Student: The target is a barstar (barnase inhibitor) domain-containing protein from Winkia.

Target sequence: MDIISRQFFPHLEGRVVENIWPYLTGEYQKIVNFDASVGEFWDAMGSALEGASVAGYRVPEELLKAVEEECDDLSYAPDSIDRWIATRFLDKIRAFDDVPASVS

Starting minibinder: GDEEAIEILKRAERVAHEIFQALKADYREALRHTDDVAKEVAEAAEILEEVNEIVDEIYDVVLADPGVSEEMKAKFRRRQETRRRRQ

A model of the two together, with the target as the first chain:
Amino acid sequence: MDIISRQFFPHLEGRVVENIWPYLTGEYQKIVNFDASVGEFWDAMGSALEGASVAGYRVPEELLKAVEEECDDLSYAPDSIDRWIATRFLDKIRAFDDVPASVS
Amino acid sequence: GDEEAIEILKRAERVAHEIFQALKADYREALRHTDDVAKEVAEAAEILEEVNEIVDEIYDVVLADPGVSEEMKAKFRRRQETRRRRQ
């Protein structure tokens, strides 16, 4: 039932969703799969980021920066929906503590 | 002008996003009735296709507007193409 690593995801969205997936609740996993099943991969990434913010998971900084860089590469306006989808939870995620060193 | 085009496209995309969120809420409700899940996904896909066609038509109108600068048209065209590929 795990479809998050499917080759149909664009490269960035796939990396982000794959990284977050183990930390998502079953509900968020189903929402991410729904987004992907209707071809909304950017939103699938956004739903995964929302789920990470709910779970208290500190997504690696390199991925968060890559999300912001992709918004710039795609010329998303500062107040566009697509930038909002990608960025609205990043500050909250950055505020979480990293996984303890003994674990990772 | 450019500012009016930005506002029109922002509103169109906001509406499309709200429809998508409503369809996700329907999907969540369908999860309680597992025999409905495949039907809900198929219906959502059809609705989203129509909504995305409408947004795409609004982009076409903005791209044809002589009051919009060529610099902004280039950015809007690129975003229109990006939206098409995600769907």

All structures and binding changes here are computed predictions, unconfirmed by measurement.

Suppose the binder acquires E13A and L23H. E13 sits near the like-charged target D82, and L23 grazes target F34. Which way would binding move?

Tutor: Downward, most likely, with no reliable pose. Removing a repulsion sounds helpful, but the two mutations cannot be judged separately.

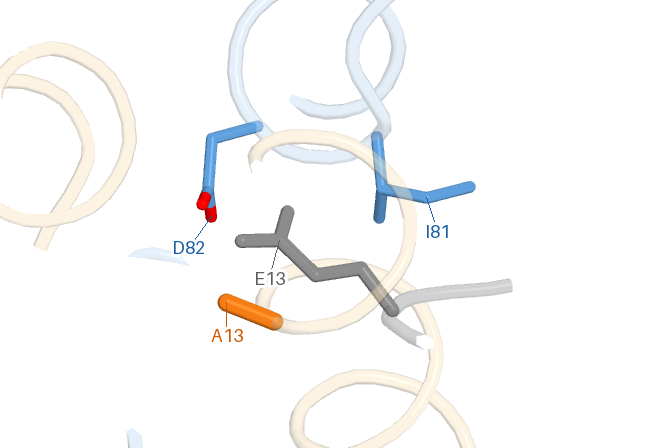
E13A near target I81 and D82, overlaid on the parent's pose, with the old side chain gray, the new orange and target residues blue. Here and below, any dashes link polar atoms that lie close in one sampled model; the text counts only contacts that most of the models share.

Student: What would you expect from F76I, R79E and R86Q in helix 3? F76 has no steady contact, both arginines pair with target D82, and R86 also touches target W42 and Y76.

Tutor: Expect weaker binding, without a settled pose. Losing positive charge beside an aspartate is a plausible cause.

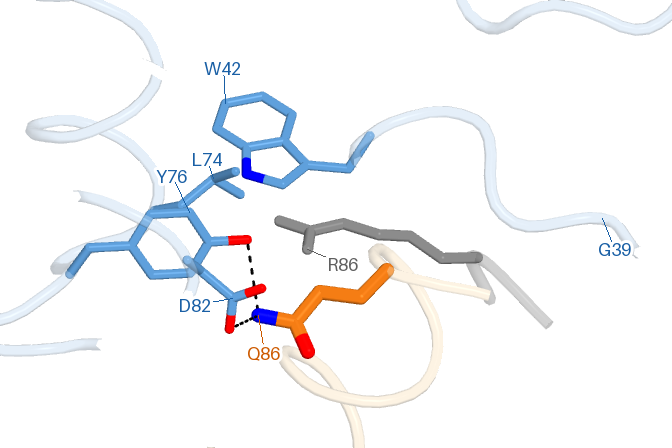
R86Q with target G39, W42, L74, Y76 and D82.

Student: Do Q21R, A45M and R79Y strengthen binding? Q21 brushes target D43, A45 brushes target V38, and R79 pairs with target D82.

Tutor: No, predicted binding weakens and the pose is uncertain. Tyrosine cannot keep the salt bridge, though the other mutations may contribute.

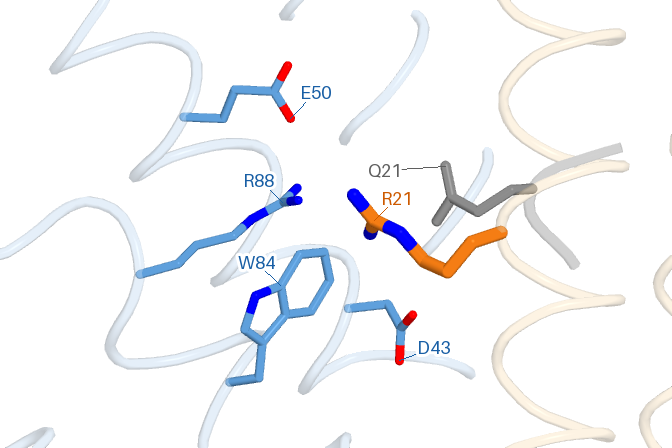
Q21R with target D43, E50, W84 and R88.

Student: Do H17I, K24E and R86I loosen the hold? H17 lies against target I81 and I85, K24 pairs with target D35 and hydrogen-bonds to target S47, and R86 pairs with target D82.

Tutor: Yes, the predicted hold is reduced, with no dependable pose. Two salt bridges become impossible, and E24 would probably repel target D35.

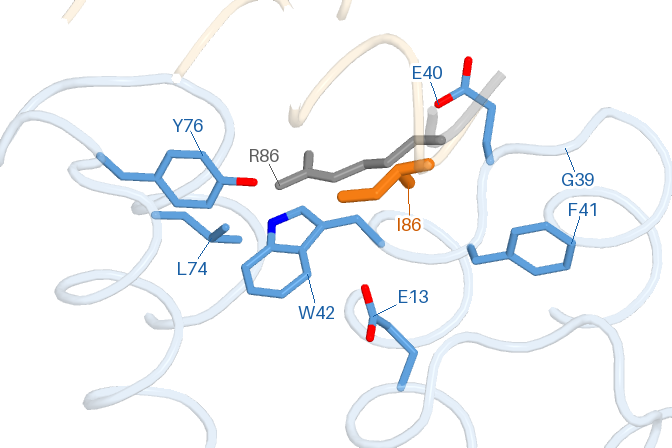
R86I overlaid on the parent's pose, with target E13, G39, E40, F41, W42, L74 and Y76.

Student: With R86N alone, replacing the arginine that reaches target W42, Y76 and D82, where does binding go?

Tutor: Probably down, again without a convincing pose. This isolates position 86: asparagine seems too short to cover the tryptophan and has no charge for the aspartate.

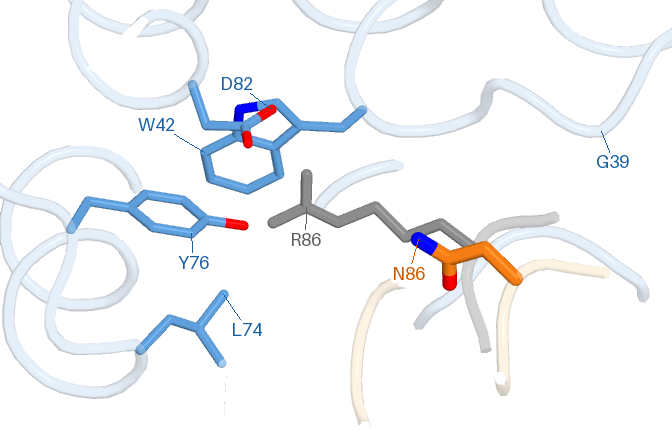
R86N with target G39, W42, L74, Y76 and D82.

Student: What should I expect from Y27F, F76M and R78K? Y27, in helix 1, rests on target F34; the others lack steady contacts.

Tutor: Expect stronger binding; this becomes the parent sequence. F27 packs against target K30, I31 and F34, K78 grazes target D73, and M76 makes no lasting contact. Binder D35 gains a salt bridge to target K30, while R79 loses its own. Dropping the hydroxyl may suit that nonpolar patch, but no mutation can be credited alone.

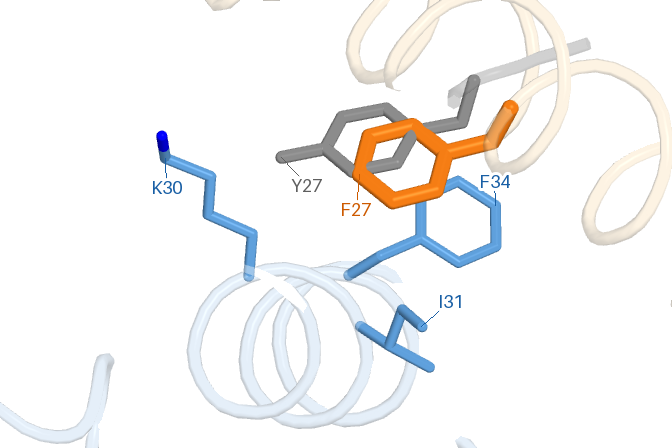
Y27F with target K30, I31 and F34.

Student: Does A44D strengthen binding? A44, in helix 2, sits against target F34.

Tutor: No, predicted binding gets much weaker, and no reliable pose emerges. A larger, charged side chain is probably costly to bury against that ring.

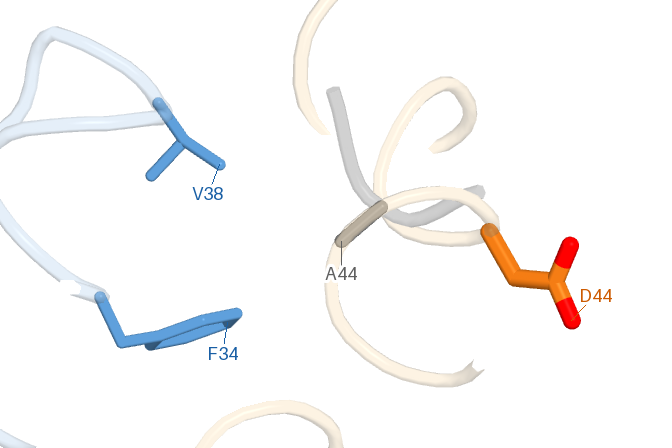
A44D with target F34 and V38.

Student: Do L31Y, D35A and A45E reduce the hold? L31 contacts target E27 and K30, the binder's loop residue D35 pairs with that K30, and A45 skims target V38.

Tutor: Yes, sharply in the prediction, leaving the pose unresolved. The lost salt bridge, a bulkier ring or a charge beside valine could each contribute.

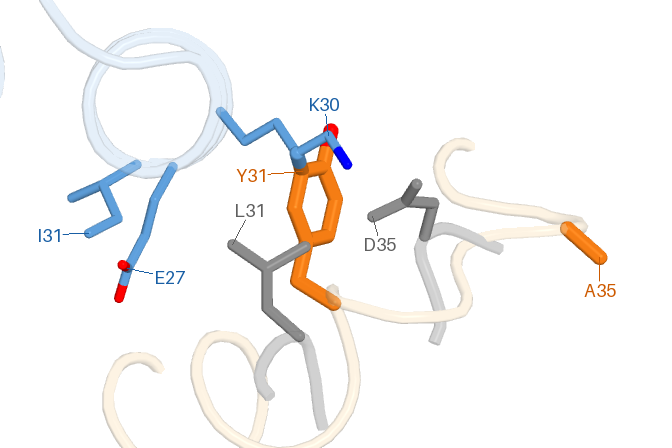
L31Y and D35A with target E27, K30 and I31.

Student: If the parent sequence takes F20I, K24L and F27L, which way does binding move? F20 spans target F34, D35, V38, E40 and D43, K24 pairs with target D35, and F27 covers target K30, I31 and F34.

Tutor: Far downward, most likely, with no trustworthy pose. Being hydrophobic may not suffice: the replacements offer neither broad rings nor lysine's charge.

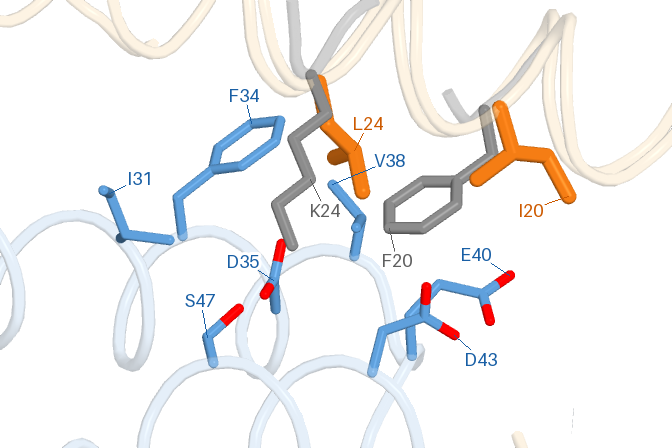
K24L and F20I with target I31, F34, D35, V38, E40, D43 and S47.

Student: What would D26R and V41T do? D26 has no steady contact, and V41 lightly touches target F34, S37 and V38.

Tutor: Expect stronger binding, and both carry forward. T41 settles against target F34, while binder I6, L9 and K10 engage target Y76. R26 makes no steady contact, but might help by making the binder less negative toward this acidic target. Their shares are unknown.

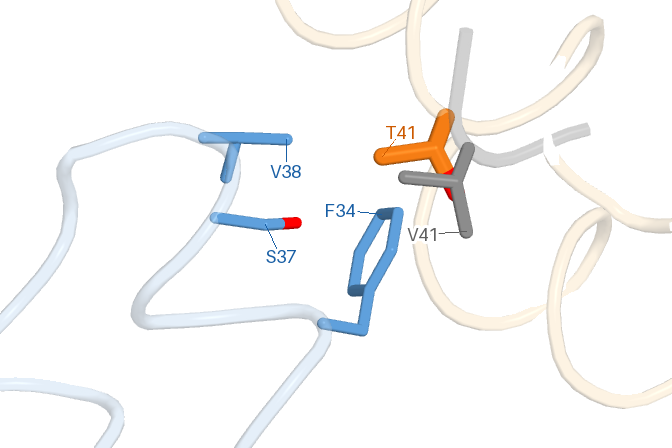
V41T with target F34, S37 and V38.

Student: Does R79K strengthen binding? R79 now lies against target Y76 and D82, its salt bridge restored.

Tutor: Yes, predicted binding strengthens, so K79 joins the parent sequence. It keeps the Y76 packing and the D82 salt bridge, which glutamate and tyrosine could not form. The contacts do not explain its advantage over arginine.

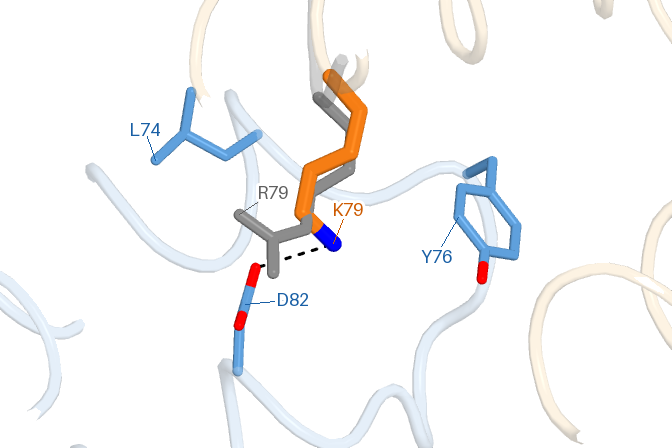
R79K with target L74, Y76 and D82.

Student: Do I6V, Y59F and R86N loosen the hold? I6 packs against target Y76, Y59 grazes it, and R86 now pairs with target E13 while resting on target W42.

Tutor: Yes, the modelled hold is reduced. Binder positions 6, 9, 10 and 59 leave target Y76, and N86 only brushes target G39. New contacts with target E27, I31 and D43 apparently cannot compensate. R86N was already unfavorable alone, so the others are hard to judge.

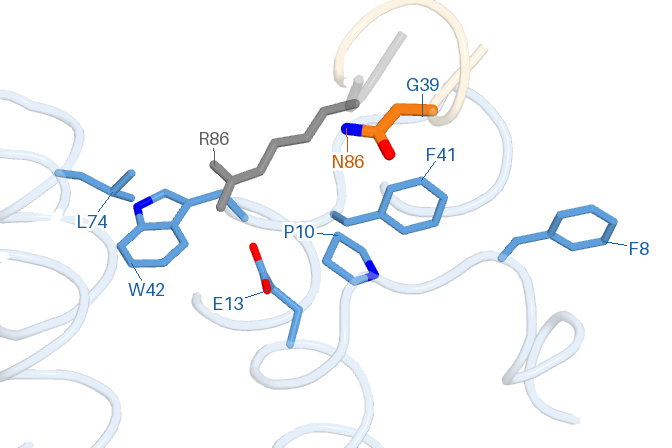
R86N with target F8, P10, E13, G39, F41, W42 and L74.

Student: Where would R28A and K75E take binding? R28 leans on target I31, and K75 on target Y76.

Tutor: Steeply downward, most likely. Both contacts vanish, and binder I6, L9 and K10 lose contacts with target Y76, though Q21 gains a hydrogen bond to target D43. Lost packing and lost positive charge may both matter.

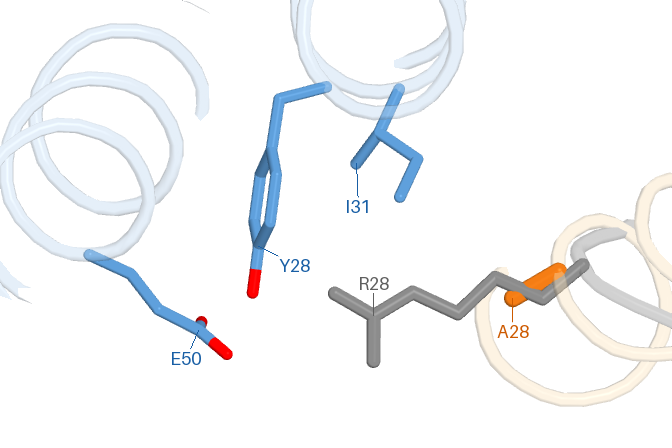
R28A with target Y28, I31 and E50.

Student: What would you expect from F27G, A44S and T82I? F27 touches target K30 and F34, A44 also meets F34, and T82 meets target L74.

Tutor: Expect much weaker binding. G27 and S44 only graze target F34. I82 reaches target L74 and Y76, and binder L31 moves onto target F34, but the start of helix 1 loses contacts with Y76. Stripping the cover from F34 is a likely cause, and glycine may also destabilize the helix.

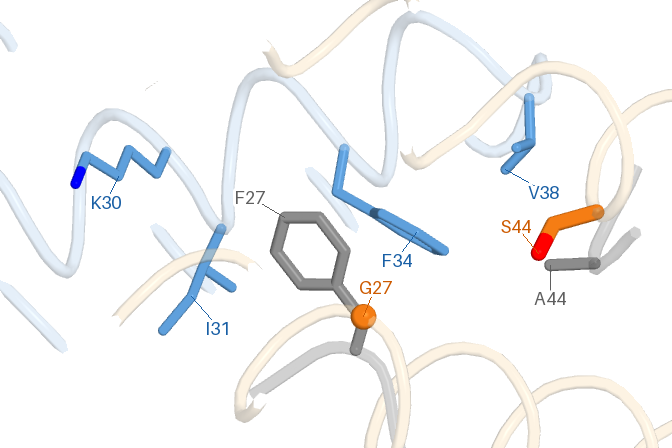
F27G and A44S with target K30, I31, F34 and V38.

Student: Do K24D, F27L and D35W strengthen binding? K24 pairs with target D35, F27 covers target K30 and F34, and binder D35 pairs with target K30.

Tutor: No, predicted binding is far weaker, with no clear pose. Giving up two salt bridges and a ring around one patch is probably too much.

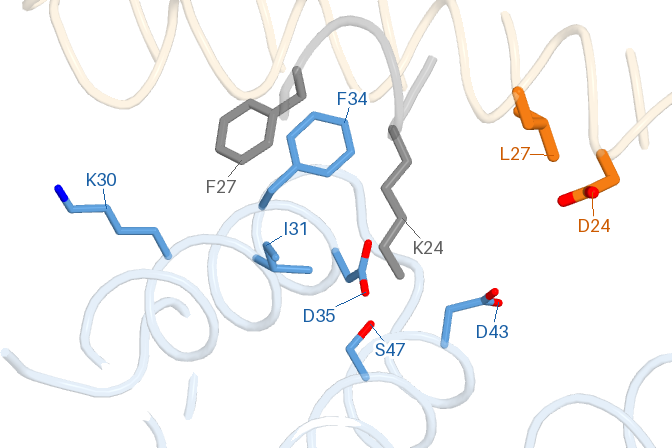
K24D and F27L overlaid on the parent's pose, with target K30, I31, F34, D35, D43 and S47.

Student: Do R11E and Q21L reduce the hold? R11 has no steady contact, and Q21 just reaches target D43.

Tutor: No, the predicted hold is about the same, and the parent sequence stays. Neither new residue makes steady contact, suggesting peripheral positions. Binder H17 gains a hydrogen bond to target D43, while N52 loses one to target E40.

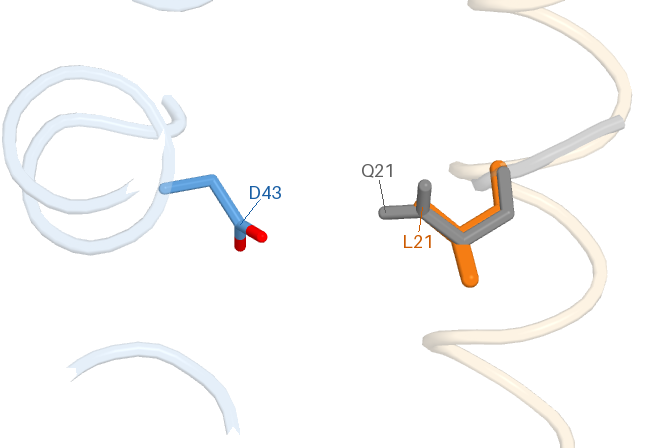
Q21L with target D43.

Student: Which design comes out best?

Tutor: The one carrying D26R, Y27F, V41T, F76M, R78K and R79K. It has a confidently modelled interface and is predicted to bind far better than the start.

Its sequence is: GDEEAIEILKRAERVAHEIFQALKARFREALRHTDDVAKETAEAAEILEEVNEIVDEIYDVVLADPGVSEEMKAKMRKKQETRRRRQ

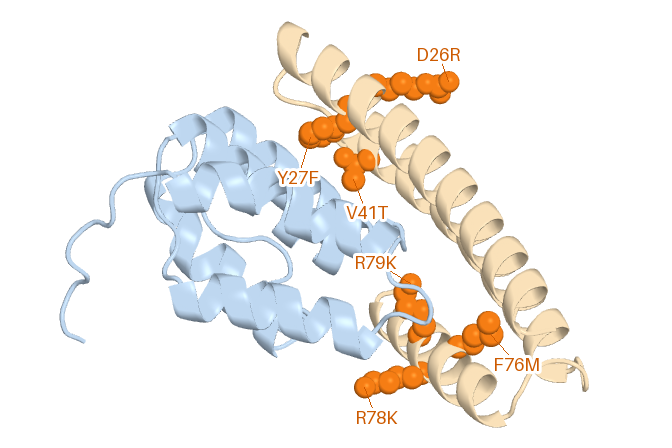
The final complex, with the target pale blue, the binder pale orange and side chains that differ from the start as orange spheres.

Student: So what does this target want from a binder?

Tutor: The predictions favor close packing around target I31, F34 and V38, with phenylalanines at binder positions 20 and 27, alanine at 44, and T41 and L48 alongside. Target Y76 is a second anchor, surrounded by binder I6, L9, K10, K75 and K79.

They also favor matching charges: binder K24 with target D35, K79 with target D82, D35 with target K30, and R86 with a nearby acid while covering target W42.

They disfavor acids at binder positions 24, 44, 75 and 79, shortening R28 or R86, and shrinking the rings at 20 and 27. Only positions 44, 79 and 86 are varied alone, so the rest is inferred from contacts and combined mutations.